A minibinder against a head-tail adaptor protein

The target was a head-tail adaptor protein from Hyphomicrobiales, or possibly one domain of it. Its binding site combined strand surface with neighboring loops and a short helical segment, and the binder was a helical miniprotein of 94 residues. All structures and outcomes described here were computed rather than measured, and real binding may differ.

Target sequence: MSALPLDPGQLTHRLALEAPNDESDGQGGSLGGWVQAGEVWARIEPIASPSFTDMAGGERAVVTHRILLRHRHGIGAGQRFREGERLFRIRLVRDPDETRRMLSCLCEEEAQ

Starting binder sequence: HLKEIIKKLANELIKEGGFSIEKVIEFLDKVESIYFKRGFKKASMLINQFADYLFLMGKDLTEKEAIEILKERIKKTKNKEAKEAIEILLEAVQ

On the target, strands presented Arg14, Trp41 and Arg70, while Pro8 and Gly9 lay in the helical segment. Loops supplied the nonpolar Leu4, Pro5, Leu6 and Leu11, along with His71, Arg100 and Arg101. The binder met this surface with its second and third helices. Each trial made one replacement in the template, meaning the best binder design up to that point, and was judged against it.

The first trial, Ser44Glu in the third helix, was strongly disfavored by the calculation. Serine had formed a hydrogen bond with the target's Trp41, whereas the glutamate variant could not be placed reliably on the target. A longer, charged side chain may have been hard to accommodate beside the indole ring.

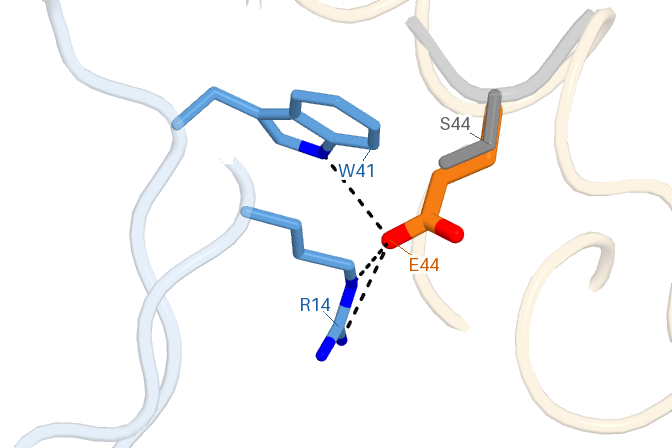
Ser44Glu near the target's Arg14 and Trp41, with the old side chain in gray, the new one in orange and target residues in blue. In every panel, a dashed line is a polar contact in that particular model; the text counts only contacts that most of the models share.

Ile25Gln, in the second helix, underperformed in silico. Isoleucine had only grazed the target's Arg70, and glutamine formed a hydrogen bond to it. That apparent gain did not explain the poorer result.

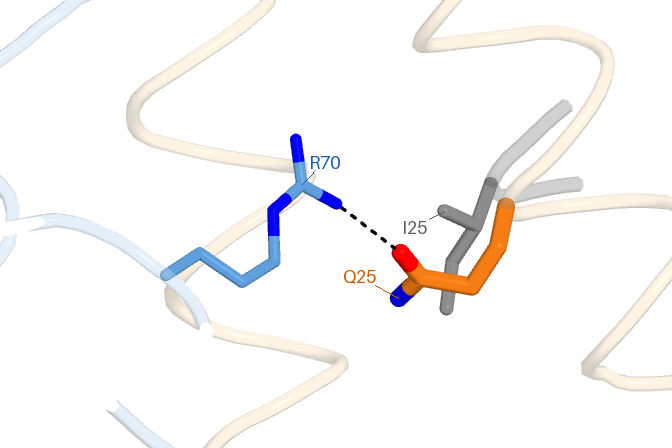
Ile25Gln beside the target's Arg70.

With Asn48Trp, in the third helix, predicted binding was greatly reduced. Asparagine had rested against the target's Trp41 and hydrogen-bonded to Arg70, but no dependable complex emerged with tryptophan. The bulky ring probably did not fit a space occupied by a compact polar amide.

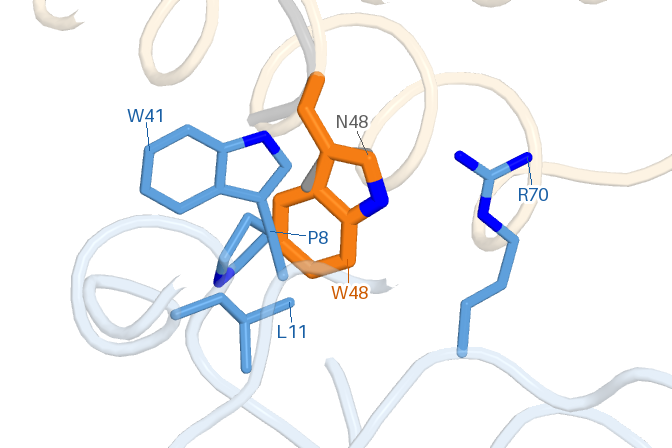
Asn48Trp laid onto the earlier design's pose, with the target's Pro8, Leu11, Trp41 and Arg70.

One position along, Gln49Leu was predicted to weaken binding severely. Glutamine had lain against Pro8 and Gly9 in the target's helical segment, and with leucine the binder's placement became uncertain. Glycine leaves the backbone exposed, so this patch may have suited a polar, unbranched chain better than a forked hydrocarbon.

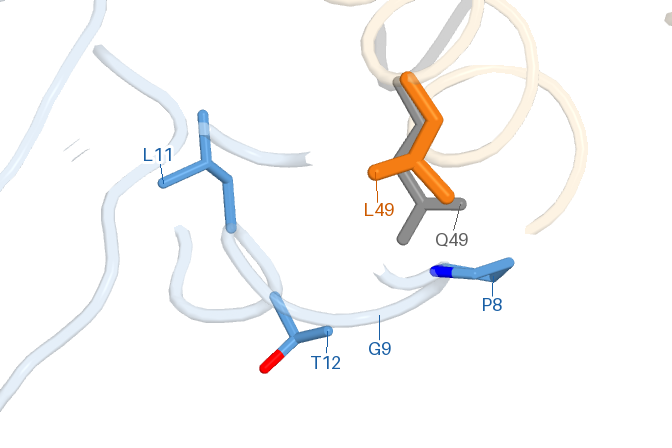
Gln49Leu with the target's Pro8, Gly9, Leu11 and Thr12.

Gln49Asn, at the same position, was disfavored by the calculation. Asparagine stayed against the target's Pro8 and hydrogen-bonded to its backbone, but the Gly9 contact disappeared, while the binder's Leu56 gained a contact with the target's Met102. The setback was smaller than with leucine, suggesting that both the amide and the reach of glutamine were useful.

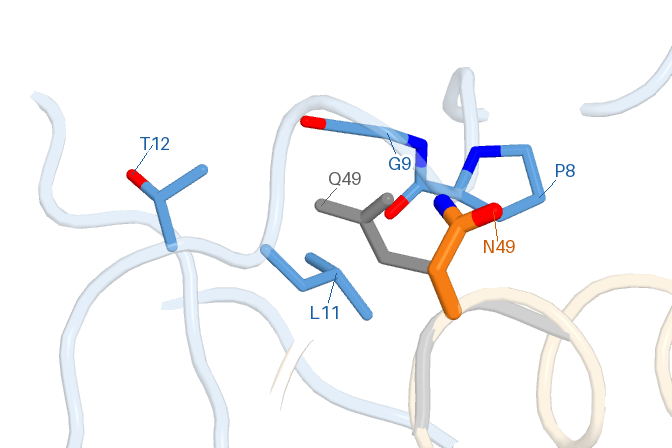
Gln49Asn with the target's Pro8, Gly9, Leu11 and Thr12.

In the second helix, Phe36Leu underperformed by a wide margin in silico. Phenylalanine had leaned on the target's Arg14 and Trp41, and the leucine variant found no well-defined binding mode. A flat aromatic face pairs well with guanidinium and indole groups, which may be why hydrophobicity alone did not suffice.

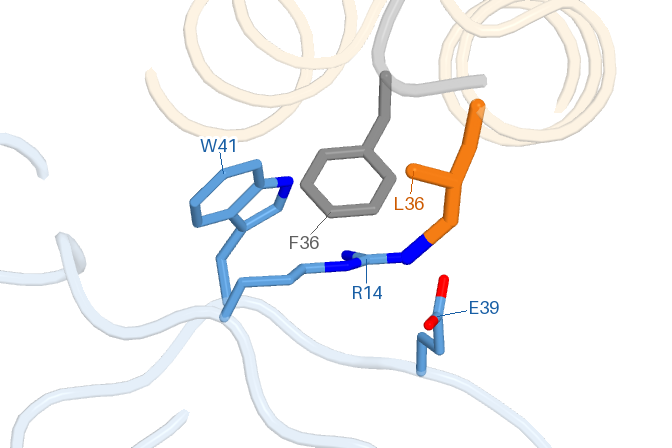
Phe36Leu near the target's Arg14, Glu39 and Trp41.

Leu56Glu, in the third helix, sharply reduced predicted binding. Leucine had nestled among the target's Leu6, Pro8 and Arg101, with a backbone hydrogen bond to that arginine. The glutamate variant gave no trustworthy arrangement. Despite the positive charge nearby, pressing a carboxylate against this largely nonpolar patch was probably costly.

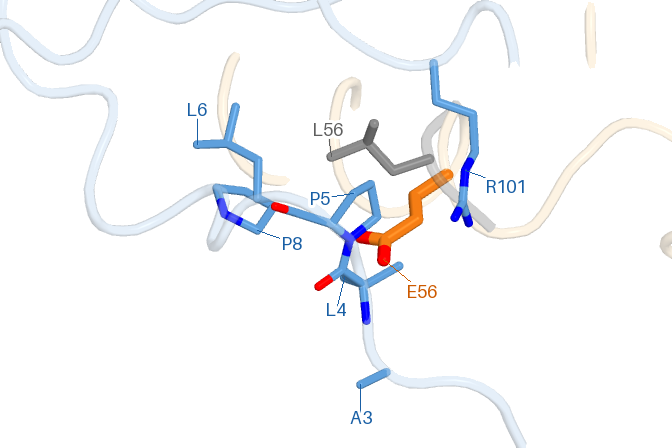
Leu56Glu laid onto the earlier design's pose, with target residues including Leu6, Pro8 and Arg101.

Met45Gly, in the same helix, outperformed the starting design in silico and became the template. Methionine had packed against the target's Thr12 and Trp41, whereas glycine scarcely reached Trp41. The binder's Gln49 also lost its contact with the target's Pro8, and its Asp52 stopped packing against Leu11 and Arg70. These losses did not account for the improvement, although removing a long side chain may have relieved crowding.

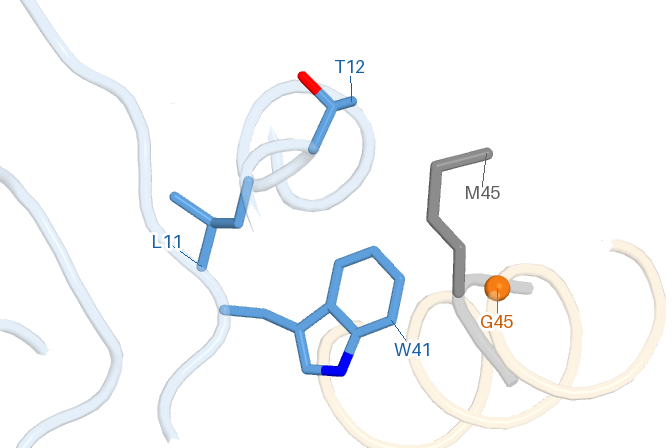
Met45Gly with the target's Leu11, Thr12 and Trp41.

On the Gly45 template, Phe55Leu in the third helix was heavily disfavored by the calculation. The phenyl ring had contacted the target's Arg70, His71 and Arg101, and with leucine the complex could no longer be modelled with confidence. All of these partners carry planar groups, which plausibly suited an aromatic neighbor.

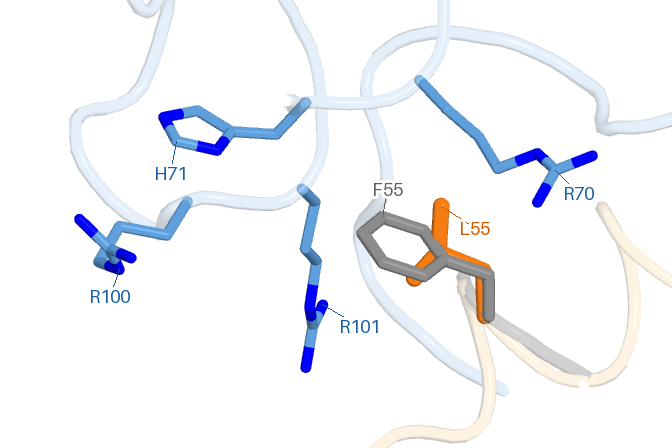
Phe55Leu laid onto the earlier design's pose, with the target's Arg70, His71, Arg100 and Arg101.

Ser33Glu, in the second helix, was predicted to weaken binding greatly. Serine had just brushed the target's Arg14, and glutamate made no persistent contact with the target despite its complementary charge. Elsewhere, the binder's Asp52 regained its contact with the target's Leu11. The contacts left so large a decline unexplained.

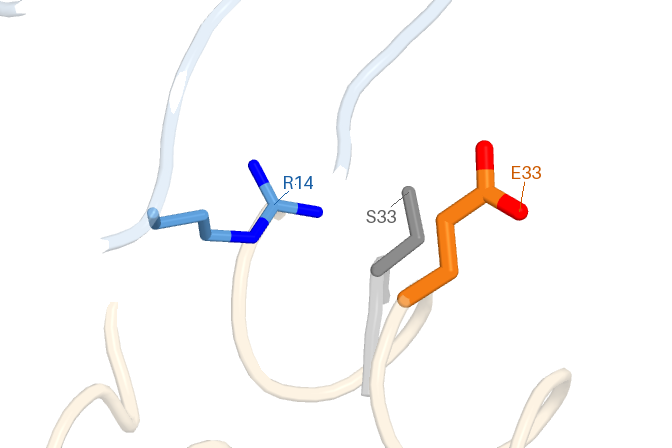
Ser33Glu near the target's Arg14.

With Asp52Ser, in the third helix, predicted binding was greatly improved. Aspartate had touched the target's Pro8 and formed a salt bridge with Arg70. Serine kept the Pro8 contact, and both packed against Arg70 and hydrogen-bonded to it. Nearby, the binder's Asn48 moved its hydrogen bond from Arg70 to the backbone of the target's Leu11, while Tyr53 and Leu56 of the binder gained contacts with the target's Leu4 and Pro5, respectively.

The smaller, neutral side chain may have let the helix settle more snugly against the target's N-terminal stretch. Giving up the charge perhaps cost little because the binder's Asp29 already paired with Arg70. Ser52 was carried forward with Gly45 in the new template.

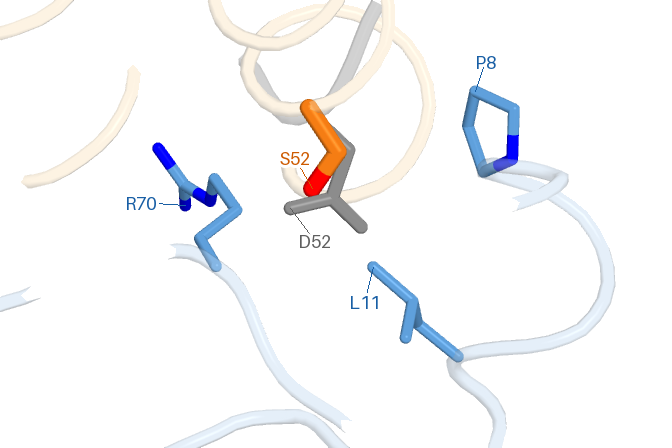
Asp52Ser with the target's Pro8, Leu11 and Arg70.

Glu32Lys, a charge reversal in the second helix, underperformed badly in silico. Glutamate had formed a salt bridge with the target's Arg14 and had both packed against and hydrogen-bonded to Trp41. Lysine kept only the packing and brought a positive charge close to the target's Arg70, probably exchanging attraction for repulsion. The hydrogen bond of the binder's Asn48 also reverted from the Leu11 backbone to Arg70.

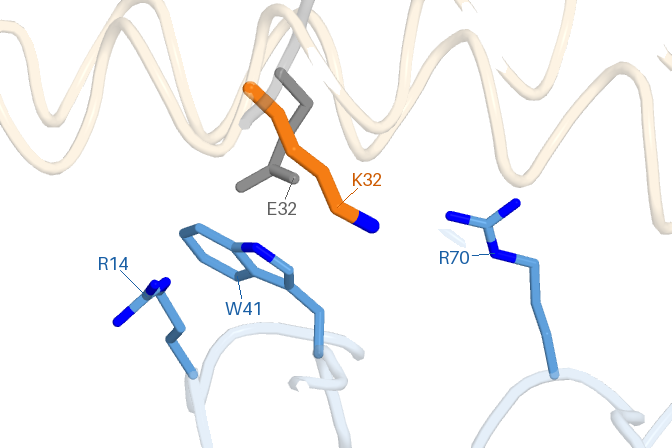
Glu32Lys among the target's Arg14, Trp41 and Arg70.

Leu56Met left predicted binding essentially unchanged, and the template kept its leucine. Methionine preserved the contact with the target's Leu6 and the backbone hydrogen bond to Arg101, but packed against Arg70 instead of Pro5, Pro8 and Arg101. The binder also lost the bond from Asn48 to the target's Leu11 and the packing of Ser52 against Arg70. Set beside the glutamate result, this suggested that nonpolar character mattered more here than exact shape.

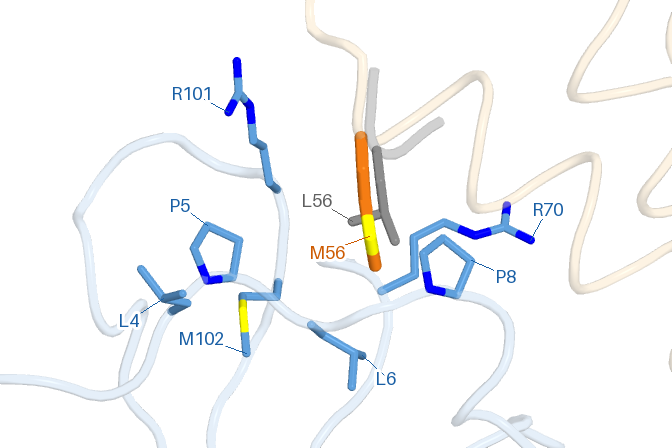
Leu56Met with target residues including Pro5, Leu6, Pro8, Arg70 and Arg101.

Ala51Tyr, in the third helix, was strongly disfavored by the calculation. Alanine had made only marginal contact with the target's Arg70, whereas tyrosine lay against it and formed a hydrogen bond, and the binder's Asn48 bonded to it as well. However, the binder's Asp29 lost its salt bridge to Arg70, Ser52 lost its packing there, and Leu56 parted from the target's Leu6. The large ring seemed to win its contacts at the expense of more valuable ones.

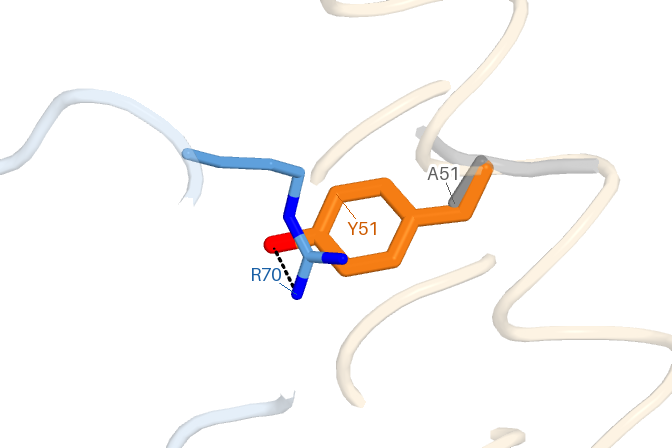
Ala51Tyr beside the target's Arg70.

Phe55Val reduced predicted binding. Valine still met the target's Arg70 and Arg101 but no longer reached His71. The binder's Ser44 and Tyr53 gained hydrogen bonds to the target's Trp41 and Asp7, respectively, and its Gln49 returned to Pro8, while its Asn48 and Leu56 lost their links to Leu11 and Pro5. Both aliphatic replacements at this position thus pointed to a preference for the ring, though it was unclear why valine cost less than leucine had on an earlier template.

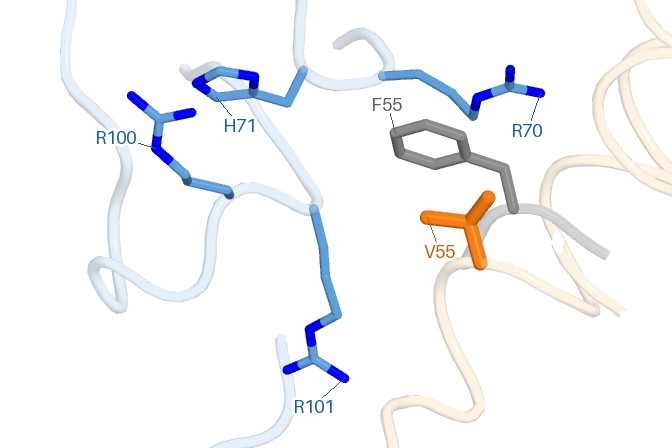
Phe55Val with the target's Arg70, His71, Arg100 and Arg101.

Glu32Met underperformed the template in silico. Methionine packed against the target's Trp41 but supplied neither the hydrogen bond to it nor the salt bridge with Arg14. The binder's Phe36 gained contact with Trp41, its Asn48 switched from the target's Leu11 to Arg70, and its Ser52 left Pro8. A neutral residue did less harm than lysine, consistent with a preference for negative charge at this position.

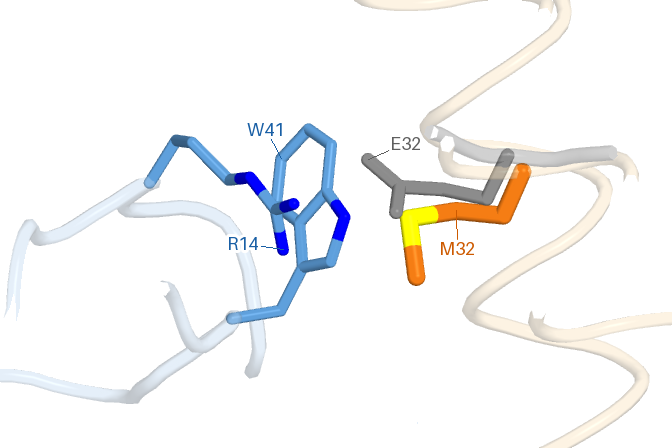
Glu32Met beside the target's Arg14 and Trp41.

The best design overall carried Met45Gly and Asp52Ser. It far outperformed the starting binder in silico, and its interface was predicted with confidence.

Final binder sequence: HLKEIIKKLANELIKEGGFSIEKVIEFLDKVESIYFKRGFKKASGLINQFASYLFLMGKDLTEKEAIEILKERIKKTKNKEAKEAIEILLEAVQ

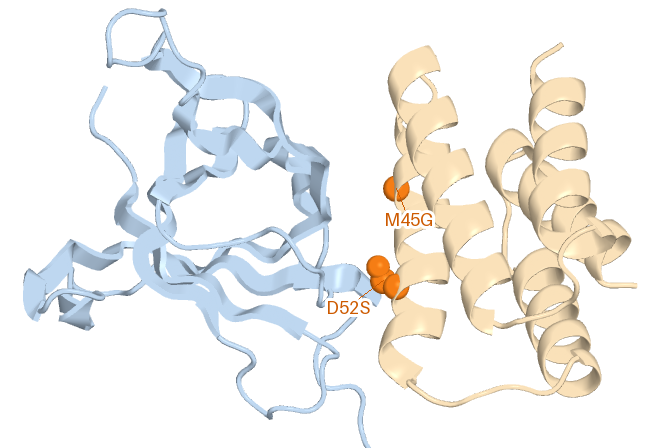
The whole final complex, with the target in pale blue, the binder in pale orange and the changes Met45Gly and Asp52Ser marked by orange spheres.

Against this target, the predictions favored a second helix with precisely placed acids: Asp29 paired with the target's Arg70, and Glu32 with Arg14 and Trp41, supported by the aromatic Phe36 against Arg14. On the binder's third helix, they favored a compact amide at position 48, for the target's Trp41 and Leu11 backbone, and glutamine at 49, over Gly9. Further along, they preferred an aromatic ring at 55, among the target's Arg70, His71 and Arg101, and a nonpolar chain, leucine or methionine, at 56 beside Leu6. The binder's Tyr53 covered the target's Leu4 and Pro8, although, like Asp29, it was never varied.

Around these anchors the calculations preferred small residues, namely serine at 44 and 52, glycine at 45 and alanine at 51. They disfavored bulky rings at 48 and 51, aliphatic substitutes at 36, 49 and 55, glutamine at 25, and removal or reversal of the charge at 32. Although the site was rich in arginine, they also disfavored added glutamate at 33, 44 and 56, so negative charge was predicted to help only in particular positions.